# Side-chain swaps in a nanobody against a phage tail assembly protein

Target, a phage tail assembly protein from Enterobacteriaceae (possibly a single domain of it): MAQDYHHGVRVVEINEGKRGKTEIAEIVLRKPQSGALRGTRLQAIMDMDVGAMMTIIPRISTPALTAQEMAEMDPADLTALSVEVVTFLLKKSVLAGLPTA

Starting nanobody, numbered sequentially along the chain: DVQLVESGGGLVQAGGSLRVSCAASGRTFDTVTSGWFRQAPGKEREFVAAITRYGSKTYYADSVKGRFTISRDSAKNTVYLQMNSLKPEDTAVYYCAALSPRDLGRRRDPSSYGYWGQGTQVTVSS

Predicted structure:
């Protein structure tokens, strides 16, 4: 479970992903650049707001998920993806805020 | 770029067992599902087994279900295929492959795989 800052990429295995009859079992998320956050609020992302996640995840996913696929997604799969989005944004600020021992 | 190297092939008697390995190196974080394919002389390359990046799902050709087990050790970037109850018709060159993220729904289709090893020969004598 080590975070991979060096690669800027996270693979998320999901359980209920489909595109038609085809199973989608893995989603690759890229570290978002500031442009990928356009139209969302950082606080909404940090709060794991579903609307914010449905906006940003398709912009950074491979395969690029459609709005319908996001709307039909199993909530546990959405949660798994959303945690990784937050982790991309939170890591530097969390590390910068930690007291040194 | 990802480099895949198979090992562990050889000659085995029918009913025997063999384990082949696929070691991955390079930019392995750009790959997702890993797969095993095989090709007998004069035949098209056929799907054998696949495993997701972290192993939560496995997939098998009907001809090998119950006899072959795919597994992986992510810390070693290595994928294994344990082949039990081998039959002469399992004789083939076994290829390791890694799937492109763009084609995640086509795990059984060799044209979906962007990275391939050189193959390891498995020969099953009667």
């Amino acid at each position: 479970m080590a975070q991979d800052y060096h690669h800027g990429v996270r693979v998320v295995e999901i359980n209920e992903g489909k595109r038609g009859k085809t199973e989608i079992a893995e989603i690759v998320l890229r570290k978002p650049q500031s442009g990928a956050l356009r139209g969302t609020r950082l606080q909404a992302i940090m709060d794991m707001d579903v609307g914010a996640m449905m906006t940003i995840i398709p912009r950074i996913s491979t395969p690029a998920l459609t709005a319908q696929e996001m709307a039909e997604m199993d909530p546990a799969d959405l949660t798994a993806l959303s945690v990784e989005v937050v982790t991309f944004l939170l890591k530097k600020s969390v590390l910068a805020g930690l007291p040194t021992a | 770029d990802v480099q895949l190297v198979e090992s562990g092939g050889g000659l085995v008697q029918a009913g025997g067992s063999l384990r082949v390995s696929c070691a991955a190196s390079g930019r392995t974080f750009d790959t997702v599902t890993s797969g095993w394919f095989r090709q007998a002389p004069g035949k098209e390359r056929e799907f054998v087994a696949a495993i997701t990046r972290y192993g939560s799902k496995t997939y098998y050709a009907d001809s090998v279900k119950g006899r072959f087990t795919i597994s992986r050790d992510s810390a070693k970037n290595t994928v294994y295929l344990q082949m039990n109850s081998l039959k002469p018709e399992d004789t083939a060159v076994y290829y390791c492959a890694a799937l492109s993220p763009r084609d995640l729904g086509r795990r059984r289709d060799p044209s979906s795989y962007g990275y391939w090893g050189q193959g390891t020969q498995v020969t099953v004598s009667s």

All structures and effects on binding described here were computed, and none was checked by experiment.

## p.Pro101Ile

In the nanobody's CDR3, Pro101 rested against target Val28 and Thr62. Replacing it with isoleucine was predicted to be neutral, so the starting design remained the incumbent. Ile101 kept Val28 and exchanged Thr62 for target Val9 and Val11, while nanobody Arg53 gained a salt bridge to target Asp4. These gains may have merely offset the losses.

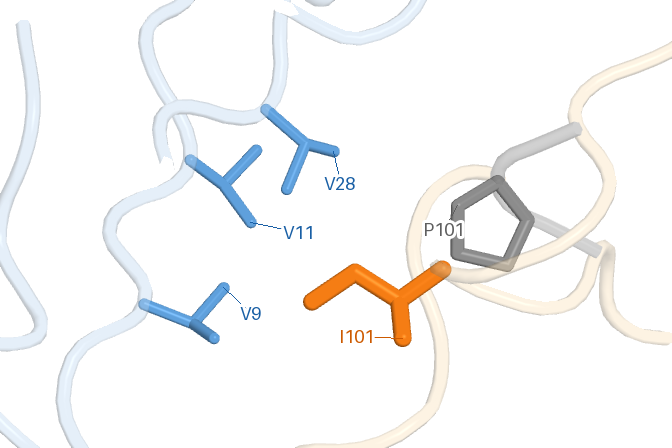
p.Pro101Ile near target Val9, Val11 and Val28, with the old binder overlaid on the new pose (old side chain gray, new orange, target blue). In every panel, a dashed line is a polar contact in that particular model; the text goes by what most predictions agree on, which may be fewer bonds.

## p.Thr52His/p.Leu104Tyr

Thr52 in CDR2 hydrogen-bonded to target Glu13 and lay against Glu26, while Leu104 in CDR3 touched target Pro63. The design ranked far lower and yielded no reliable binding pose. Either larger ring might have crowded the interface, but their effects could not be separated.

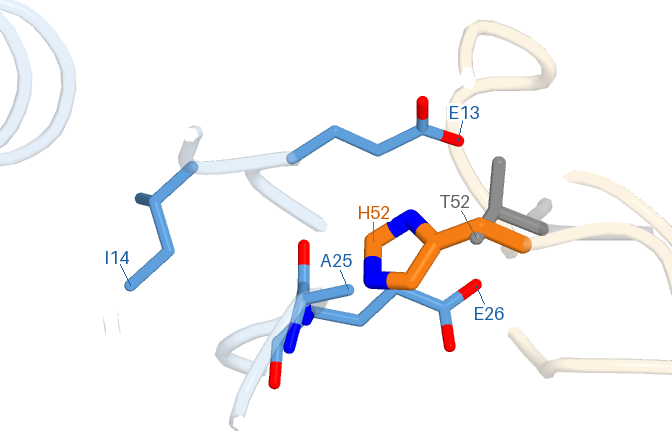
p.Thr52His overlaid on the earlier pose, near target Glu13, Ile14, Ala25 and Glu26.

## p.Tyr54Arg/p.Gly55Arg

In CDR2, Tyr54 packed against target Val11 and Glu13, with a backbone hydrogen bond to the latter, and Gly55 grazed Glu13. The calculation strongly disfavored the paired arginines and could not place the nanobody confidently. Despite the nearby acid, losing the aromatic ring or glycine's backbone freedom may have been too costly.

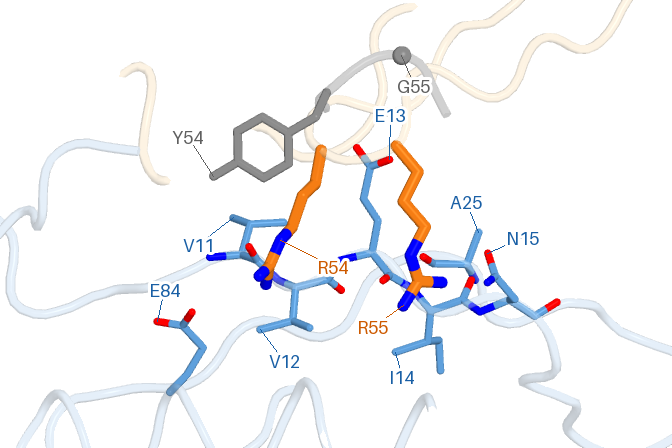
p.Tyr54Arg/p.Gly55Arg overlaid on the earlier pose, near target Val11 to Asn15, Ala25 and Glu84.

## p.Phe29Ile/p.Arg102Tyr

Phe29 in CDR1 had no consistent target contact, and Arg102 in CDR3 only brushed target Thr62. This design was far inferior by the score, with no dependable pose. The sparse original contacts did not explain such a large drop.

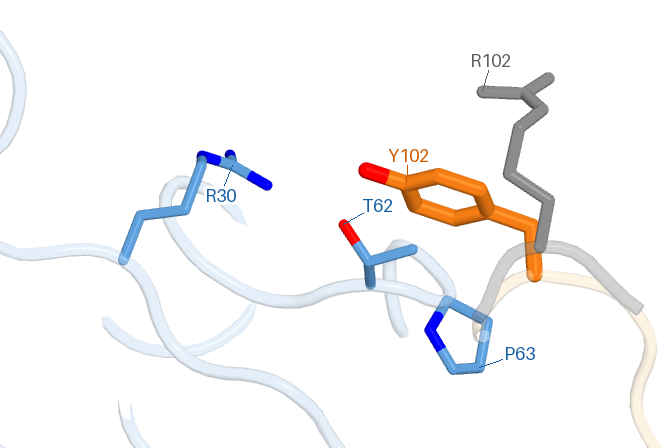
p.Arg102Tyr overlaid on the earlier pose, near target Arg30, Thr62 and Pro63.

## p.Leu104Pro

Here CDR3 Leu104, which leaned on target Pro63, was swapped alone. Proline was predicted to be beneficial, and this design became the incumbent. Pro104 retained Pro63 and added target Ile24. Elsewhere, nanobody Phe29 settled against target Val9, and Tyr54 formed a hydrogen bond to the backbone of target Val11. Proline restricts the backbone while offering a compact nonpolar surface, so it may have steadied CDR3 in a suitable shape.

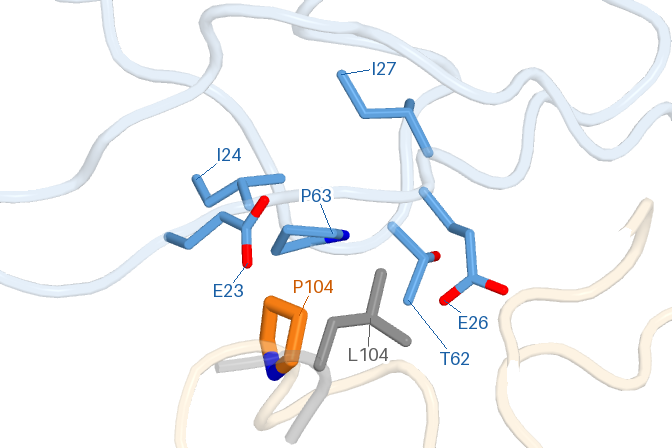
p.Leu104Pro near target Glu23, Ile24, Glu26, Ile27, Thr62 and Pro63.

## p.Thr33Arg

Thr33 in CDR1 hydrogen-bonded to target Glu26 through both side chain and backbone. With arginine there, the design ranked far below the Pro104 incumbent, and its placement was uncertain. Arginine can pair with glutamate, but its long side chain probably could not fit where a short hydroxyl group had served.

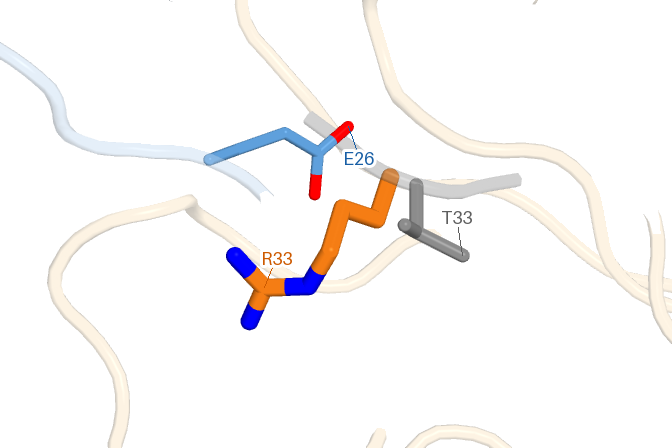
p.Thr33Arg overlaid on the earlier pose, near target Glu26.

## p.Thr31Arg/p.Tyr54Phe

Thr31 in CDR1 lightly touched target Val11. Tyr54 in CDR2 packed against target Val11 and Glu13 and hydrogen-bonded to each. Together the swaps were predicted to be highly deleterious, and no credible pose emerged. Phenylalanine lacks the hydroxyl that could bond to the Val11 backbone, but the added bulk and charge at position 31 were an equally plausible cause.

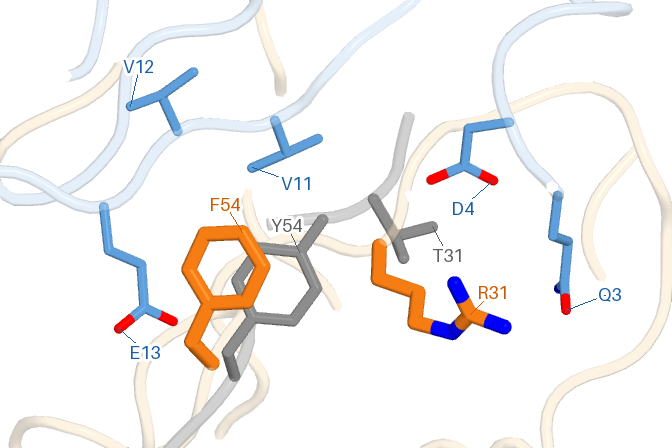
p.Thr31Arg/p.Tyr54Phe overlaid on the earlier pose, near target Gln3, Asp4, Val11, Val12 and Glu13.

## p.Phe29Thr

In the incumbent, the ring of CDR1 Phe29 lay against target His7 and Val9. Threonine was heavily disfavored by the calculation. It made only glancing contact with target Asp4, and nanobody Pro104 lost target Ile24. A small polar side chain probably could not cover the surface that the ring had spanned.

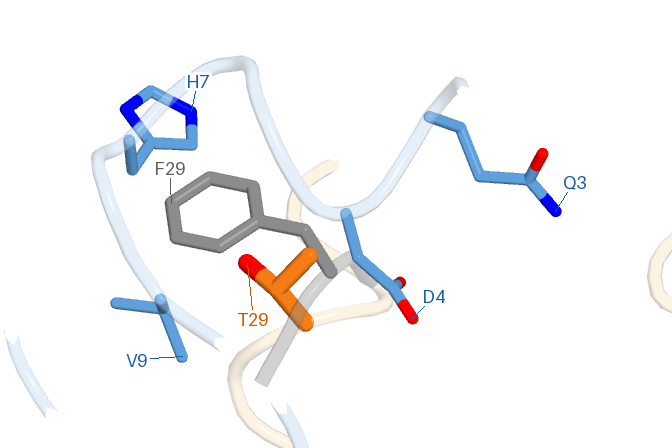
p.Phe29Thr near target Gln3, Asp4, His7 and Val9.

## p.Phe29Gln

Glutamine took the place of the same Phe29, the partner of target His7 and Val9. The design ranked much lower. Gln29 lay against target His6 instead, while nanobody Tyr54 lost its hydrogen bond to target Val11 and Pro104 left Ile24. Greater reach than threonine's was not enough, suggesting that a broad nonpolar face mattered.

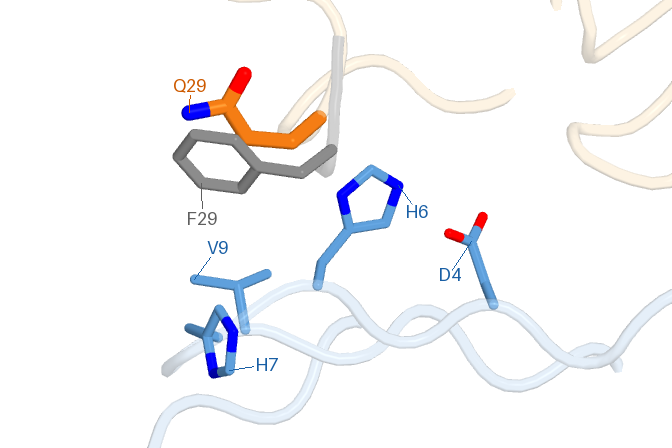
p.Phe29Gln near target Asp4, His6, His7 and Val9.

## p.Pro104Gly

Pro104 in CDR3, which contacted target Ile24 and Pro63, was changed to glycine. The result was inferior by the score. Gly104 scarcely reached Pro63 and no longer met Ile24. Glycine removes both packing surface and backbone restraint, either of which could explain proline's advantage.

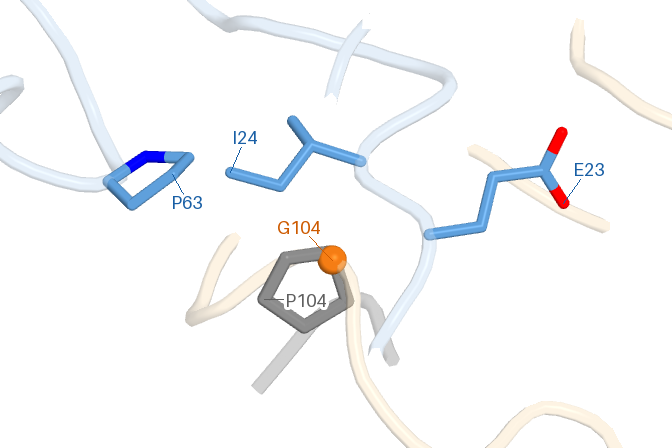
p.Pro104Gly near target Glu23, Ile24 and Pro63.

## p.Tyr59Leu/p.Pro104Leu

Tyr59 in CDR2 packed against and hydrogen-bonded to target Glu23, while Pro104 met target Ile24 and Pro63. The calculation disfavored the two leucines. Leu59 hardly touched Glu23, Leu104 lay against target Glu26 and Pro63, and nanobody Tyr54 lost its hydrogen bond to target Val11. Leucine had already ranked below proline at position 104, so the cost of losing Tyr59 remained unclear.

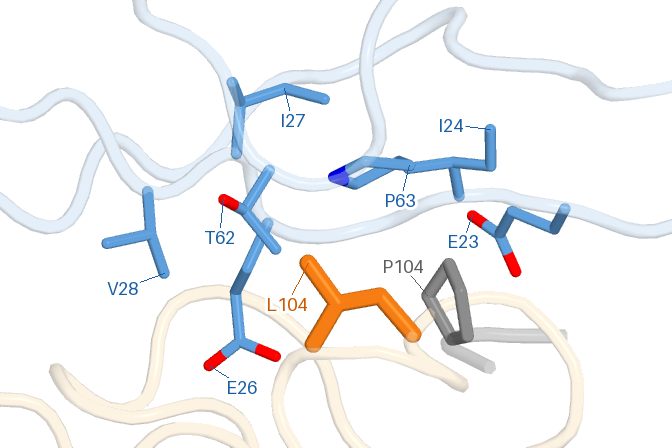
p.Pro104Leu near target Glu23, Ile24, Glu26, Ile27, Val28, Thr62 and Pro63.

## p.Arg102Asp/p.Gly105Ile

In CDR3, Arg102 skimmed target Thr62 and Pro63, and Gly105 skimmed target Thr22 and Glu23. This design was superior by the score and became the incumbent, carrying both swaps forward alongside Pro104.

Asp102 formed a salt bridge with target Arg30, and Ile105 packed against target Thr22 and Pro63. Nanobody Arg53 gained a salt bridge to target Asp4, and Lys57 a hydrogen bond to the Ile14 backbone. Pro104 exchanged target Ile24 for Thr62, while Arg107 lost its salt bridge to Glu23. Complementing a positive charge and filling space beside a glycine were both plausible benefits, but neither swap was tested alone.

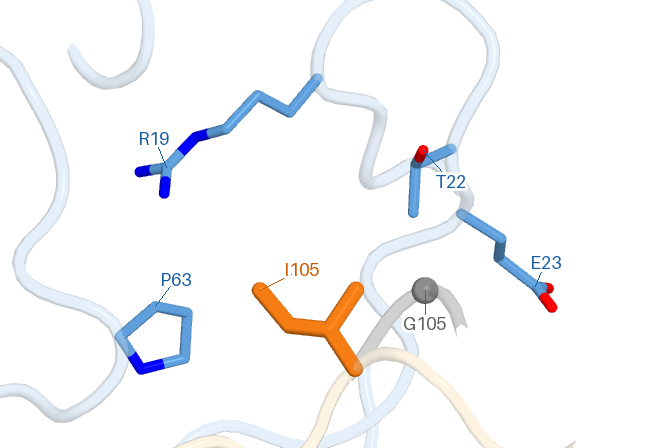
p.Gly105Ile near target Arg19, Thr22, Glu23 and Pro63.

## p.Arg107Pro

Arg107 in CDR3 retained a salt bridge to target Glu26. Proline here was predicted to be strongly deleterious, leaving no trustworthy pose. The swap removed the positive charge and may also have distorted the loop, so proline's benefit at position 104 did not extend to this site.

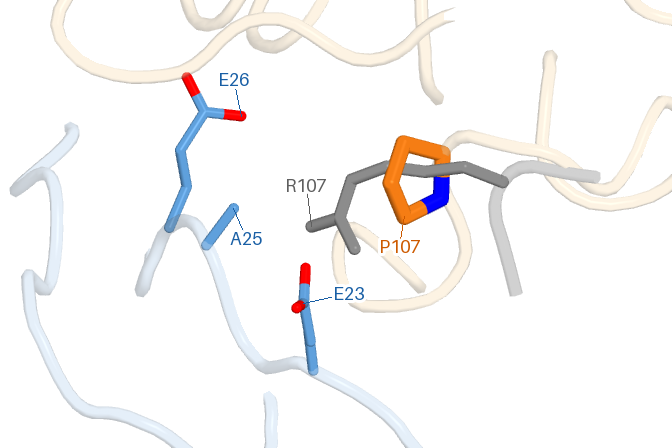
p.Arg107Pro overlaid on the earlier pose, near target Glu23, Ala25 and Glu26.

## p.Arg53Leu

Arg53 in CDR2 formed a salt bridge with target Asp4, packed against Val11 and made backbone hydrogen bonds to Glu13 and Glu26. The leucine design ranked far lower. It preserved the packing and backbone bonds but lost the salt bridge. Nanobody Phe29 also left target His7 and Val9, and Arg107 shifted from target Glu26 to Glu23. Arginine's charge may have helped hold the target's N-terminal segment against the nanobody.

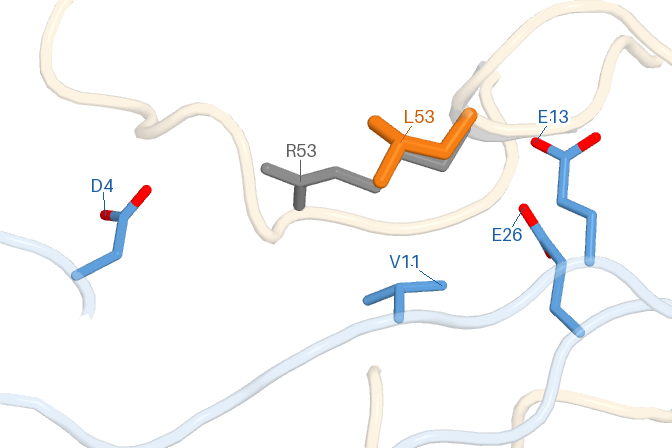
p.Arg53Leu near target Asp4, Val11, Glu13 and Glu26.

## p.Phe29Asp/p.Arg53Leu

These swaps replaced Phe29, which covered target His7 and Val9, and Arg53, which paired with target Asp4 and also contacted Val11, Glu13 and Glu26. The design was much inferior by the score. Asp29 lay against target His6, and Leu53 kept arginine's contacts except the salt bridge. Nanobody Pro101 and Pro104 gained packing against target Val28, and Arg107 bonded to the Glu23 backbone, apparently without compensating. Since Leu53 alone had caused a large drop, aspartate's share was unknown.

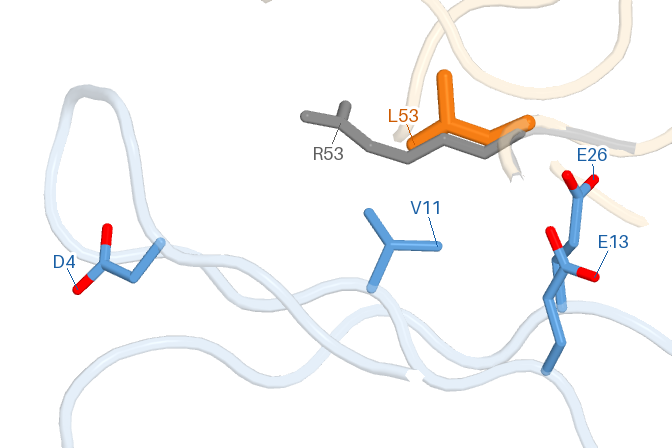
p.Arg53Leu near target Asp4, Val11, Glu13 and Glu26.

## p.Thr31Gly/p.Tyr59Val

Thr31 sat at the fringe of target Val11, while Tyr59 offered its ring and hydroxyl to target Glu23. The calculation sharply disfavored this pair and found no convincing pose. Valine cannot reproduce tyrosine's hydrogen bond, and glycine may have loosened CDR1, so either could have been responsible.

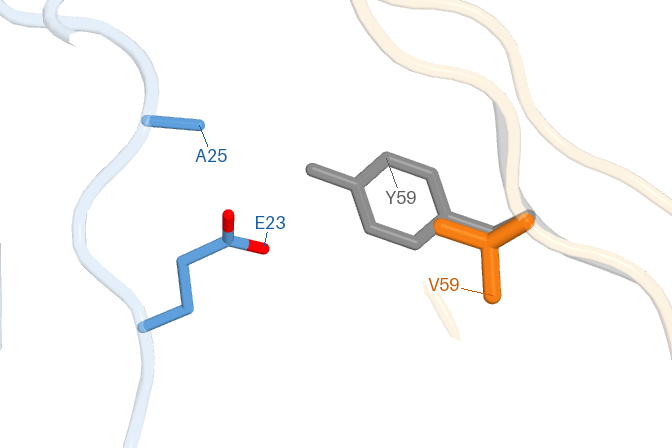
p.Tyr59Val overlaid on the earlier pose, near target Glu23 and Ala25.

## p.Phe29Asp/p.Ser111Asp

Phe29 packed against target His7 and Val9, whereas Ser111 in CDR3 had no persistent target contact. The two aspartates ranked far below the incumbent. Asp29 only grazed His7, and Asp111 stayed clear of the target. Nanobody Arg53 lost its salt bridge to target Asp4, Tyr54 lost its hydrogen bond to Val11, and Arg107 switched from Glu26 to Glu23. New packing against target Val28 appeared again. Losing the Phe29 ring was the likelier cause, given the single swaps there, although Asp111 could not be excluded.

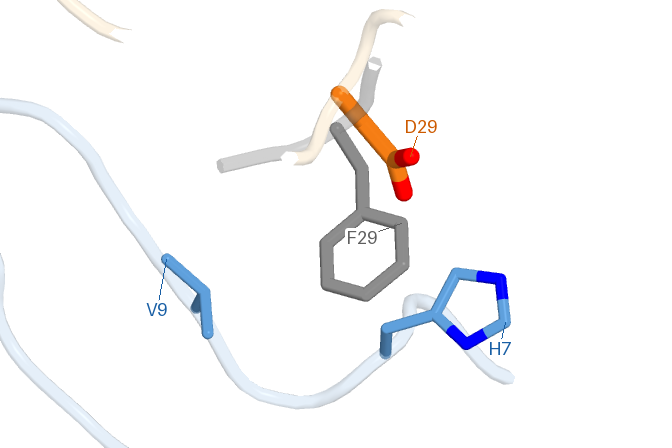
p.Phe29Asp near target His7 and Val9.

## What the predictions favored

The best design, p.Arg102Asp/p.Leu104Pro/p.Gly105Ile, ranked far higher than the starting nanobody, with moderate confidence in its modeled interface.

Its sequence: DVQLVESGGGLVQAGGSLRVSCAASGRTFDTVTSGWFRQAPGKEREFVAAITRYGSKTYYADSVKGRFTISRDSAKNTVYLQMNSLKPEDTAVYYCAALSPDDPIRRRDPSSYGYWGQGTQVTVSS

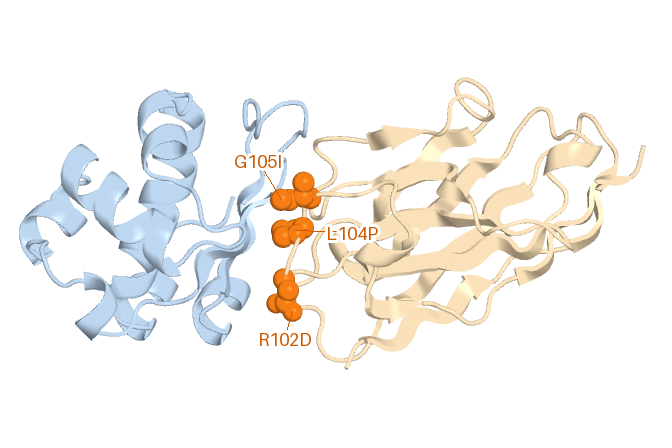
The whole final complex, with the target pale blue, the nanobody pale orange and side chains that differ from the start as orange spheres.

The predictions favored a binder that met this target's acidic residues with well-placed hydrogen-bond donors and positive charges. Nanobody Thr33 and Arg107 engaged target Glu26, and Arg53 paired with Asp4. Each ranked far above the replacement tested alone at its position. Thr52 and Ser56 bonded to target Glu13, while Lys57 and Tyr59 served Glu23, although their individual contributions were never isolated.

The nonpolar surface of the target's strands appeared to suit aromatic and aliphatic groups. Nanobody Phe29 covered target Val9 and the nearby His7, while Val32 and Tyr54 lay against Val11. In CDR3, the calculation favored a compact, rigid proline at 104 beside target Thr62 and Pro63. It also favored, as a pair, an acid at 102 facing target Arg30 and a branched nonpolar residue at 105 against Thr22 and Pro63.

The predictions argued against polar replacements for Phe29, a long side chain at 33, leucine at 53, glycine at 104 and proline at 107. Designs that replaced Thr52, Tyr54 or Tyr59 also ranked lower, though always with a second swap present. Acidic as this surface was, no design that introduced an arginine was favored, suggesting that charge helped only where the side chain also fitted.